Researcher: The target is copper resistance protein CopC from a Betaproteobacteria bacterium.

Target sequence: MNSTVLPGELEIRLDFNSRIDQKRSRLSLQRPDGGEVAVALAPGGASGVLAGRAQVAGEGRWKLRWQVLSLDGHITRGEVSFSVRDGARAR

Starting nanobody sequence: DVQLQESGGGLVQAGGSLRLSCAASGSLLDFDIVGWWRQAPGKEREFVARIVNGVLRQLADSVKGRFTISIDSAENTLALQMNRLKPEDTAVYYCFAHRGRDYWGQGTQVTVSS

Structure prediction before any mutation:
């Protein structure tokens, strides 16, 4: 699935079925050139939400990656791919 | 076939707030893109806000800090919270969804008086 966003600020929000340990969870972006950038997490308590903000400037395919630790000790990893394109070609 | 229906438009004074809702006949979480576009008189339709893959949210620069987009999965509605409205926000607002093809609502009028 090829989902497209505009260049600029991107708000990231992941909702999980259980409460998570945000201090031990990670959120990052992989740029089209393969470089990876950690995404600063928004402050929060023991909730089921992992959130952050990032700037995405380069056109091409990006990946959002996460690793979360739930308070019950379960580790969940995931990723989604998306494309960044200018507004004339974005949906 | 998916049908989208907007509600919540109306007349409001500058500085005020409105909340638009979009009800969908199919699950909003099944779309790779859901969002809001608007069209002011004499202008082309323009992007306002979207949620991509349920996890990425993006707003147009002109509304950043004032508008918030969200999905209520229990009610299966897409919402646009519009705060600190300006006369230039006056437009018909369209709900949009994409899954293999584009789906558009019929639009709801938002009018912001000075």
């Amino acid at each position: 699935m090829n989902s497209t966003v505009l260049p600029g600020e991107l708000e990231i929000r992941l909702d999980f079925n259980s409460r998570i340990d945000q201090k031990r969870s990670r959120l990052s972006l992989q740029r089209p050139d393969g470089g990876e950038v950690a995404v600063a997490l928004a402050p929060g308590g023991a909730s089921g939400v992992l959130a952050g903000r990032a700037q995405v400037a380069g056109e091409g395919r990006w990946k959002l990656r996460w690793q979360v630790l739930s308070l019950d000790g379960h580790i969940t990893r995931g990723e989604v791919s998306f494309s960044v394109r200018d507004g004339a070609r974005a949906r | 076939d998916v049908q989208l229906q907007e509600s919540g438009g109306g007349l409001v004074q500058a500085g005020g707030s409105l909340r638009l809702s979009c009800a969908a006949s199919g699950s909003l979480l099944d779309f790779d893109i859901v969002g809001w576009w608007r069209q002011a008189p004499g202008k082309e339709r323009e992007f306002v806000a979207r949620i991509v893959n349920g996890v990425l949210r993006q707003l147009a620069d002109s509304v950043k800090g004032r508008f918030t987009i969200s999905i209520d999965s229990a009610e299966n509605t897409l919402a646009l919270q519009m705060n600190r409205l300006k006369p230039e926000d006056t437009a018909v607002y369209y709900c949009f969804a994409h899954r293999g093809r584009d789906y558009w609502g019929q639009g709801t009028q938002v009018t912001v008086s000075s």

Modeller: All structures and changes in binding here are predictions, not measurements.

Researcher: With residues numbered sequentially along each chain, what does V52Q+G54W do in the binder's CDR2?

Modeller: Predicted affinity is lower. Binder V52 rests against target S3 and V5, and glutamine trades that packing for a hydrogen bond to the backbone of target T4. Tryptophan at 54 only grazes target R13, as glycine does. Elsewhere, binder R50 gains a bond to the T4 backbone, and binder D102 loses its salt bridge with target R91. The added bulk may fit poorly, but neither mutation can be blamed alone. The starting design stays.

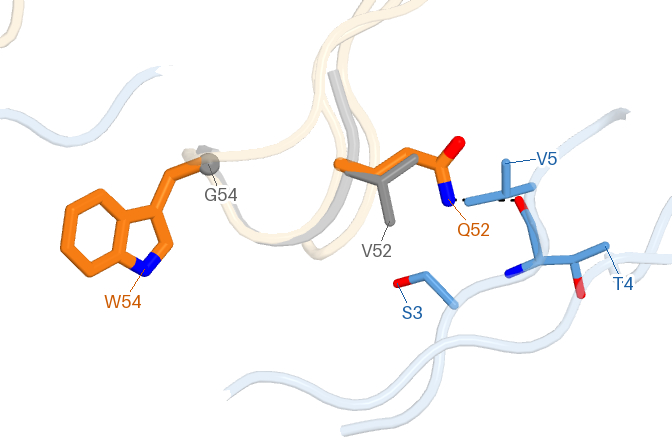
V52Q+G54W near target S3, T4 and V5, with old side chains gray, new ones orange and target residues blue. Here and below, any dashes link polar atoms that lie close in one sampled model; only those that persist from model to model count as bonds in the text.

Researcher: What about L29S+I33V+V52S, across CDR1 and CDR2?

Modeller: The modelled interface improves, and this mutant becomes the running best. Binder position 29 has no stable contact either way, and valine at 33 meets target R91 as isoleucine does. Serine at 52 only brushes target S3, T4 and V5, while binder R50 gains a hydrogen bond to the T4 backbone. Smaller side chains may accommodate the target's loops better, though their contributions aren't separated here.

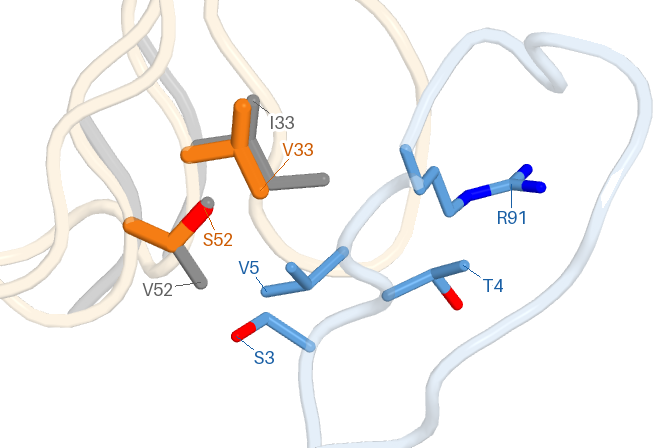
V52S and I33V with target S3, T4, V5 and R91.

Researcher: And N53I+Q58L+F96L, in CDR2 and CDR3?

Modeller: It is predicted to diminish binding greatly. In the running best, binder N53 hydrogen-bonds to target S3, binder Q58 bonds to the backbone of target L6 and E9, and binder F96 lies against target A90. The mutant cannot be placed reliably, so its contacts are unknown. Replacing two amides with side chains unable to hydrogen-bond is a plausible cause.

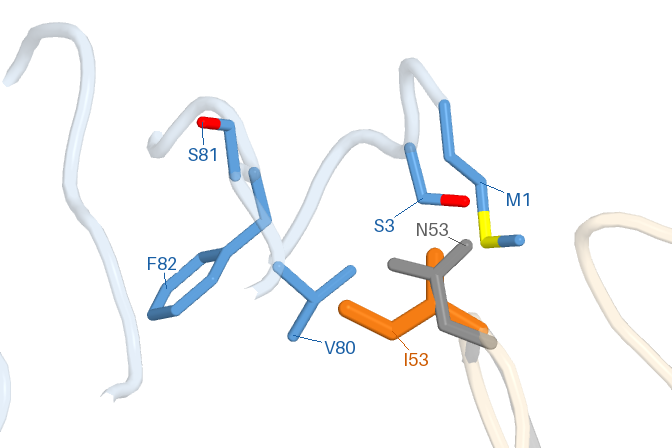
N53I with target M1, S3, V80, S81 and F82.

Researcher: How does D102G in CDR3 fare?

Modeller: The modelled interface deteriorates. Binder D102 forms a salt bridge with R91, the target's last residue, whereas glycine makes no lasting contact. Binder R50 and H98 also lose their hydrogen bonds to that arginine. The aspartate may help position it among several partners, and it is retained.

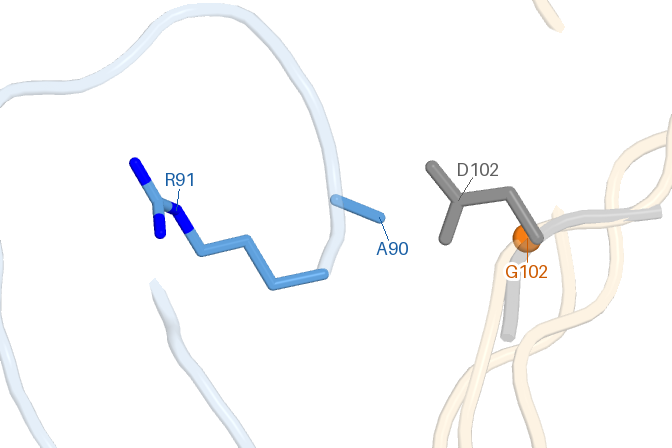
D102G beside target A90 and R91.

Researcher: What happens with G100D+R101D in the same loop?

Modeller: Predicted affinity is about the same, so the running best stands. Neither binder position engages the target steadily, before or after, which probably explains why such a shift toward negative charge is tolerated.

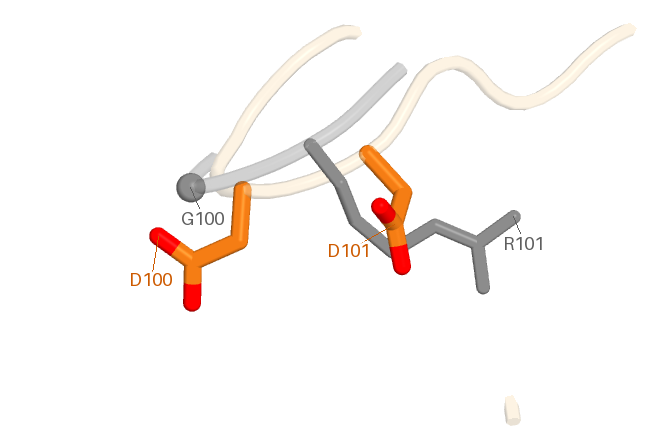
G100D+R101D, with no target residue near enough to draw.

Researcher: What about F31M+S52V, which returns valine to 52?

Modeller: The modelled interface is comparable, and neither mutation is kept. Binder position 31, in CDR1, has no persistent contact with either side chain. Valine regains its packing against target S3 and V5, while hydrogen bonds disappear between binder R50 and the target T4 backbone, and between binder H98 and target R91. The gains and losses may cancel.

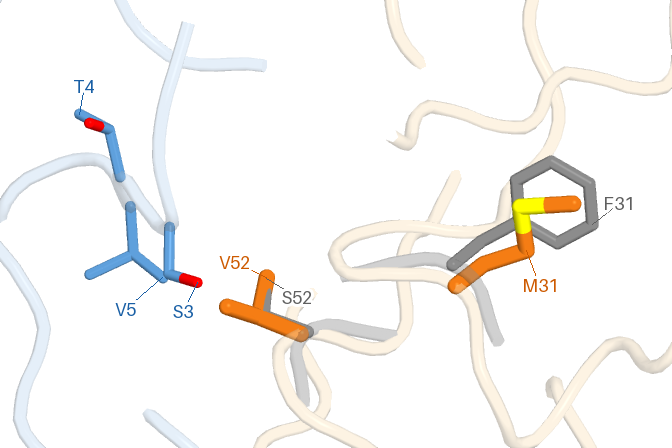
S52V and F31M with target S3, T4 and V5.

Researcher: And Q58V alone, in CDR2?

Modeller: Predicted affinity is far lower. Binder Q58 nestles against target V5, L6 and L10 while hydrogen-bonding to the backbone of target L6 and E9. With valine, no trustworthy binding arrangement emerges. A short, branched hydrocarbon presumably lacks both the reach and the polar tip this site favors, so glutamine stays.

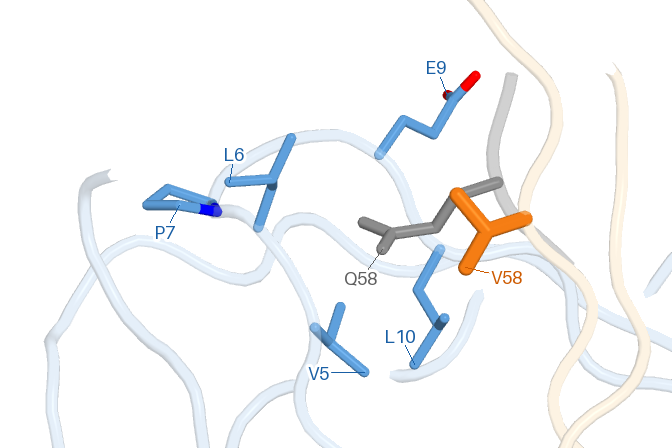
Q58V among target V5, L6, P7, E9 and L10.

Researcher: What does N53G+G54N do in that loop?

Modeller: It is predicted to boost binding and becomes the running best. Binder N53 hydrogen-bonds to target S3, and glycine makes that link through its backbone. The new N54 only skims target M1 and R13. Elsewhere, binder D32 gains packing and a hydrogen bond to the backbone at target N2, and binder R50 adds a bond to target T4, although binder H98 loses its bond to target R91. Glycine permits unusual backbone angles, so moving it may let the target's N-terminus settle more closely.

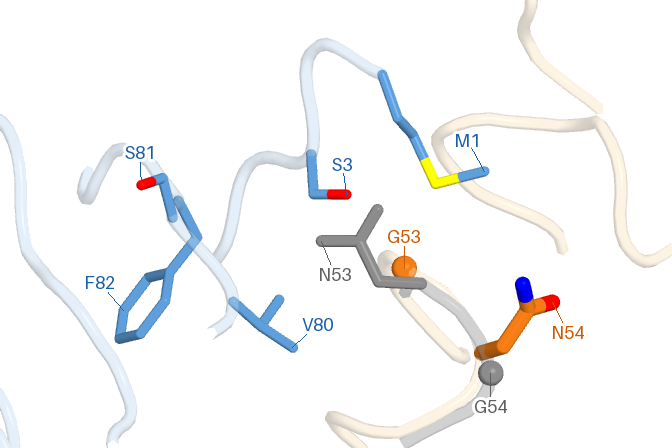
N53G+G54N with target M1, S3, V80, S81 and F82.

Researcher: How about S29N+R50L+L56R, across CDR1 and CDR2?

Modeller: The modelled interface deteriorates sharply, and all three are dropped. Binder position 29 loses a faint touch on target M1. Leucine at 50 gives up arginine's hydrogen bonds to target T4 and R91 and scarcely reaches the target. Arginine at 56 still lies against target V5, L10 and F82, but brings a charge into that hydrophobic patch. That is probably costly, though this mutant doesn't isolate it.

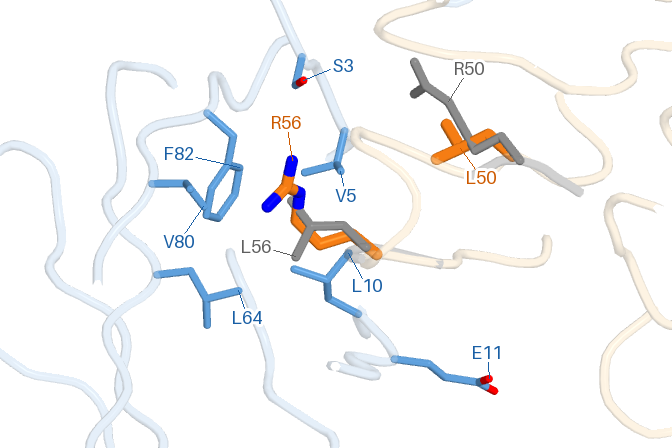
L56R and R50L with target residues including V5, L10, V80 and F82.

Researcher: What about V33K in CDR1?

Modeller: Predicted affinity is lower, so valine remains. Binder V33 lightly touches target T4 and R91, while lysine packs against R91 and bonds to its backbone. However, binder D32 loses its hold on target N2, and binder R50 loses its bond to the target T4 backbone. The gain at one end of the target seems to cost more at the other.

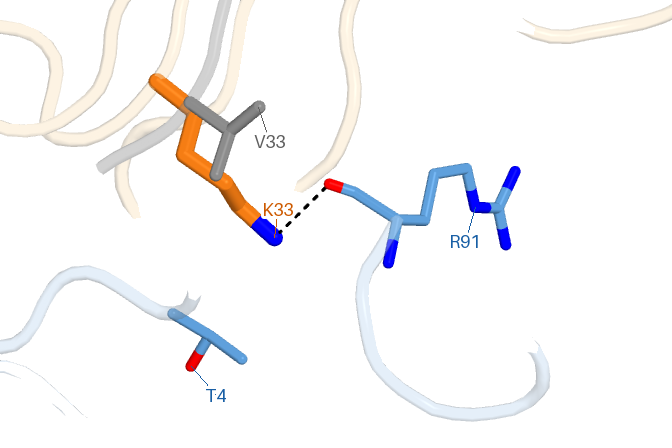
V33K with target T4 and R91.

Researcher: And H98N in CDR3?

Modeller: Predicted affinity is higher, making this the running best. Binder H98 leans on target R91, whereas the smaller asparagine has no stable target contact. The contacts don't explain the gain.

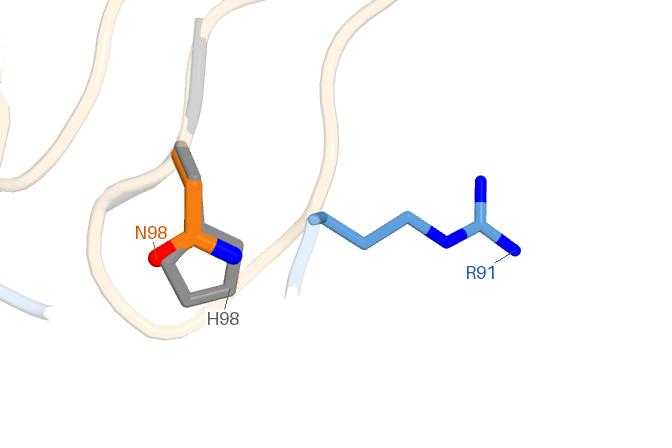
H98N near target R91.

Researcher: What does R50M do in CDR2?

Modeller: Predicted binding is essentially unchanged, and arginine is kept. Binder R50 hydrogen-bonds to target T4 and R91 and rests on target L6. Methionine instead packs against target V5 and L6, while binder W37 and D102 lose their contacts with target R91. Hydrophobic packing by a long, flexible side chain may compensate, which suggests those polar links aren't indispensable.

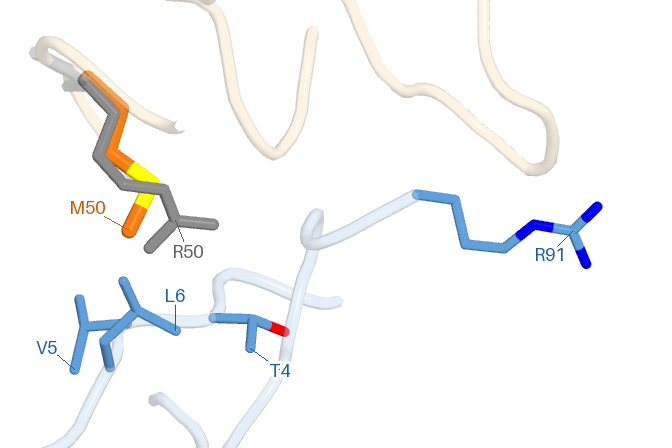
R50M with target T4, V5, L6 and R91.

Researcher: How does D32L in CDR1 turn out?

Modeller: It is predicted to diminish binding severely. Both side chains sit against target M1 and N2, but only aspartate hydrogen-bonds to the N2 backbone. Packing alone apparently cannot replace that polar interaction, so binder D32 stays.

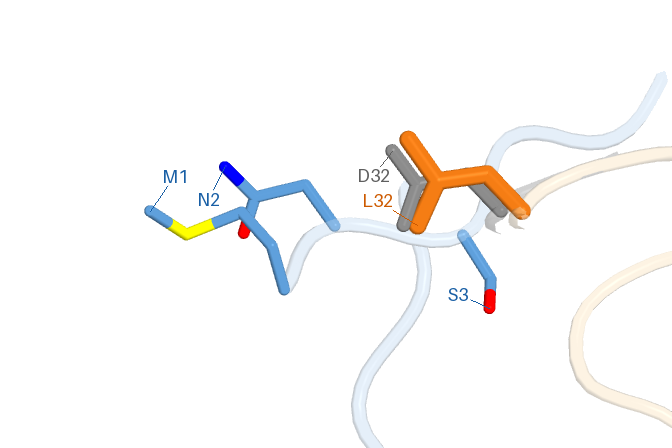
D32L beside target M1, N2 and S3.

Researcher: And S52K in CDR2?

Modeller: Predicted affinity is much lower. In the running best, binder S52 now hydrogen-bonds to the backbone of target T4. The lysine mutant yields no dependable placement. Taken with the earlier glutamine mutant, this suggests too little room for a long side chain, and serine remains.

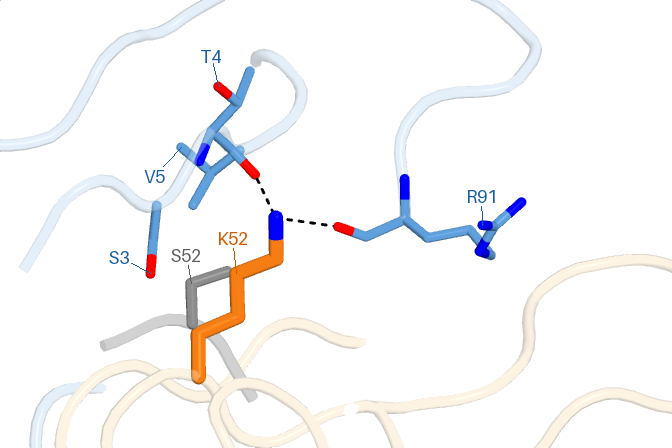
S52K with target S3, T4, V5 and R91.

Researcher: What about S29L+V33I, restoring the original CDR1?

Modeller: The modelled interface deteriorates, so the running best holds. Leucine at 29 loses serine's slight contact with target M1. Isoleucine at 33 still grazes target T4 but no longer target R91. Such faint contacts explain little, but the result supports keeping the smaller pair, without showing which member matters.

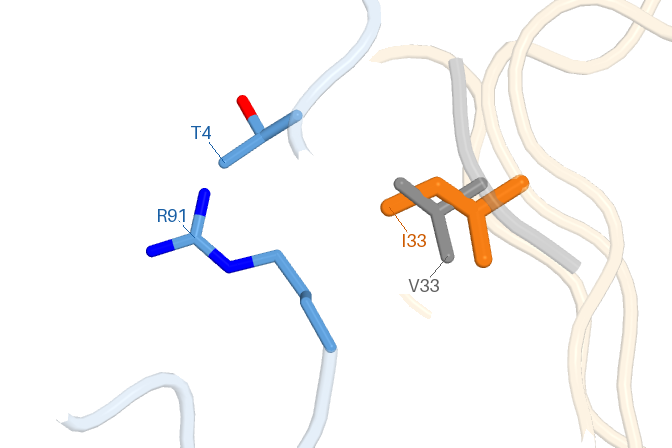
V33I with target T4 and R91.

Researcher: What does Q58M do in CDR2?

Modeller: The modelled interface deteriorates greatly. Methionine fits against target V5, L6, G8 and L10, but lacks glutamine's hydrogen bonds to the backbone of target L6 and E9. Binder R50 also loses a bond to target T4. Since methionine has similar reach, the amide is probably what counts, consistent with the valine and leucine mutants.

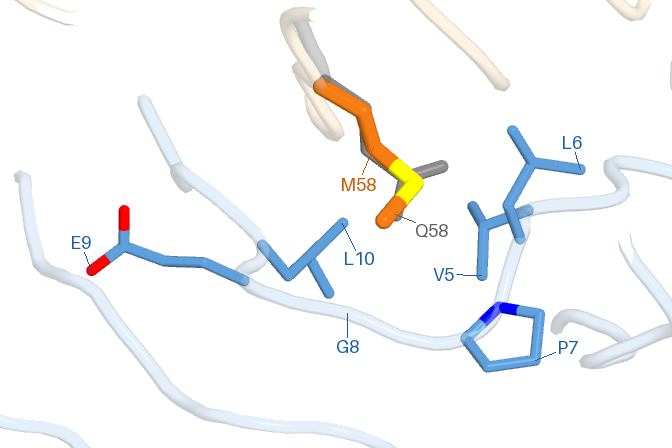
Q58M among target V5, L6, P7, G8, E9 and L10.

Researcher: Which design is best overall?

Modeller: The one carrying L29S+I33V+V52S+N53G+G54N+H98N. Its predicted affinity is far higher than the starting design's, and its interface is modelled with confidence.

Final sequence: DVQLQESGGGLVQAGGSLRLSCAASGSLSDFDVVGWWRQAPGKEREFVARISGNVLRQLADSVKGRFTISIDSAENTLALQMNRLKPEDTAVYYCFANRGRDYWGQGTQVTVSS

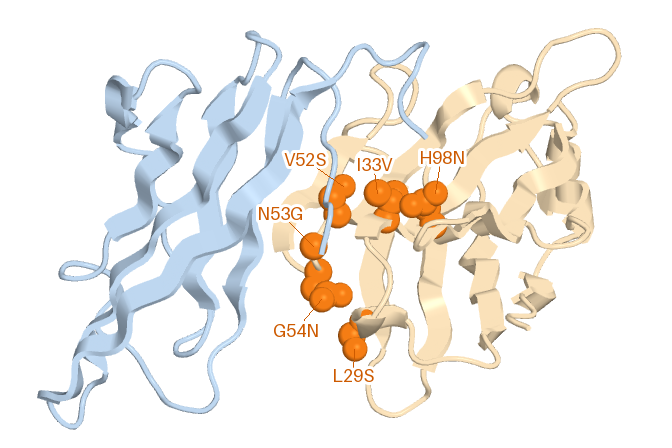
The whole final complex, with the target pale blue, the binder pale orange and side chains that differ from the start as orange spheres.

Researcher: So what does this target want from a binder?

Modeller: The predictions favor a CDR2 that pairs with a target strand, backbone to backbone, through binder V55 and R57 against target R13 and E11. Beside that pairing, they favor glutamine at 58 to bond with the target backbone, and probably a hydrophobic side chain at 56 against target V5, L10 and F82. From the binder's framework, F47 meets target L6, and K64 forms a salt bridge with target E9.

Along the target's N-terminal loop, they favor binder aspartate at 32, a small residue such as serine or valine at 52, and the pairs G53 with N54 and S29 with V33. Position 50 accepts arginine or methionine. Target R91 sits against binder W37, F96 and W104, with aspartate preferred to glycine at 102 and asparagine to histidine at 98.

They disfavor hydrophobic replacements at binder positions 32 and 58, lysine at 33 or 52, and possibly a charge at 56. Where a polar side chain bonds to the target's backbone, keeping the packing alone is often not enough to preserve predicted affinity.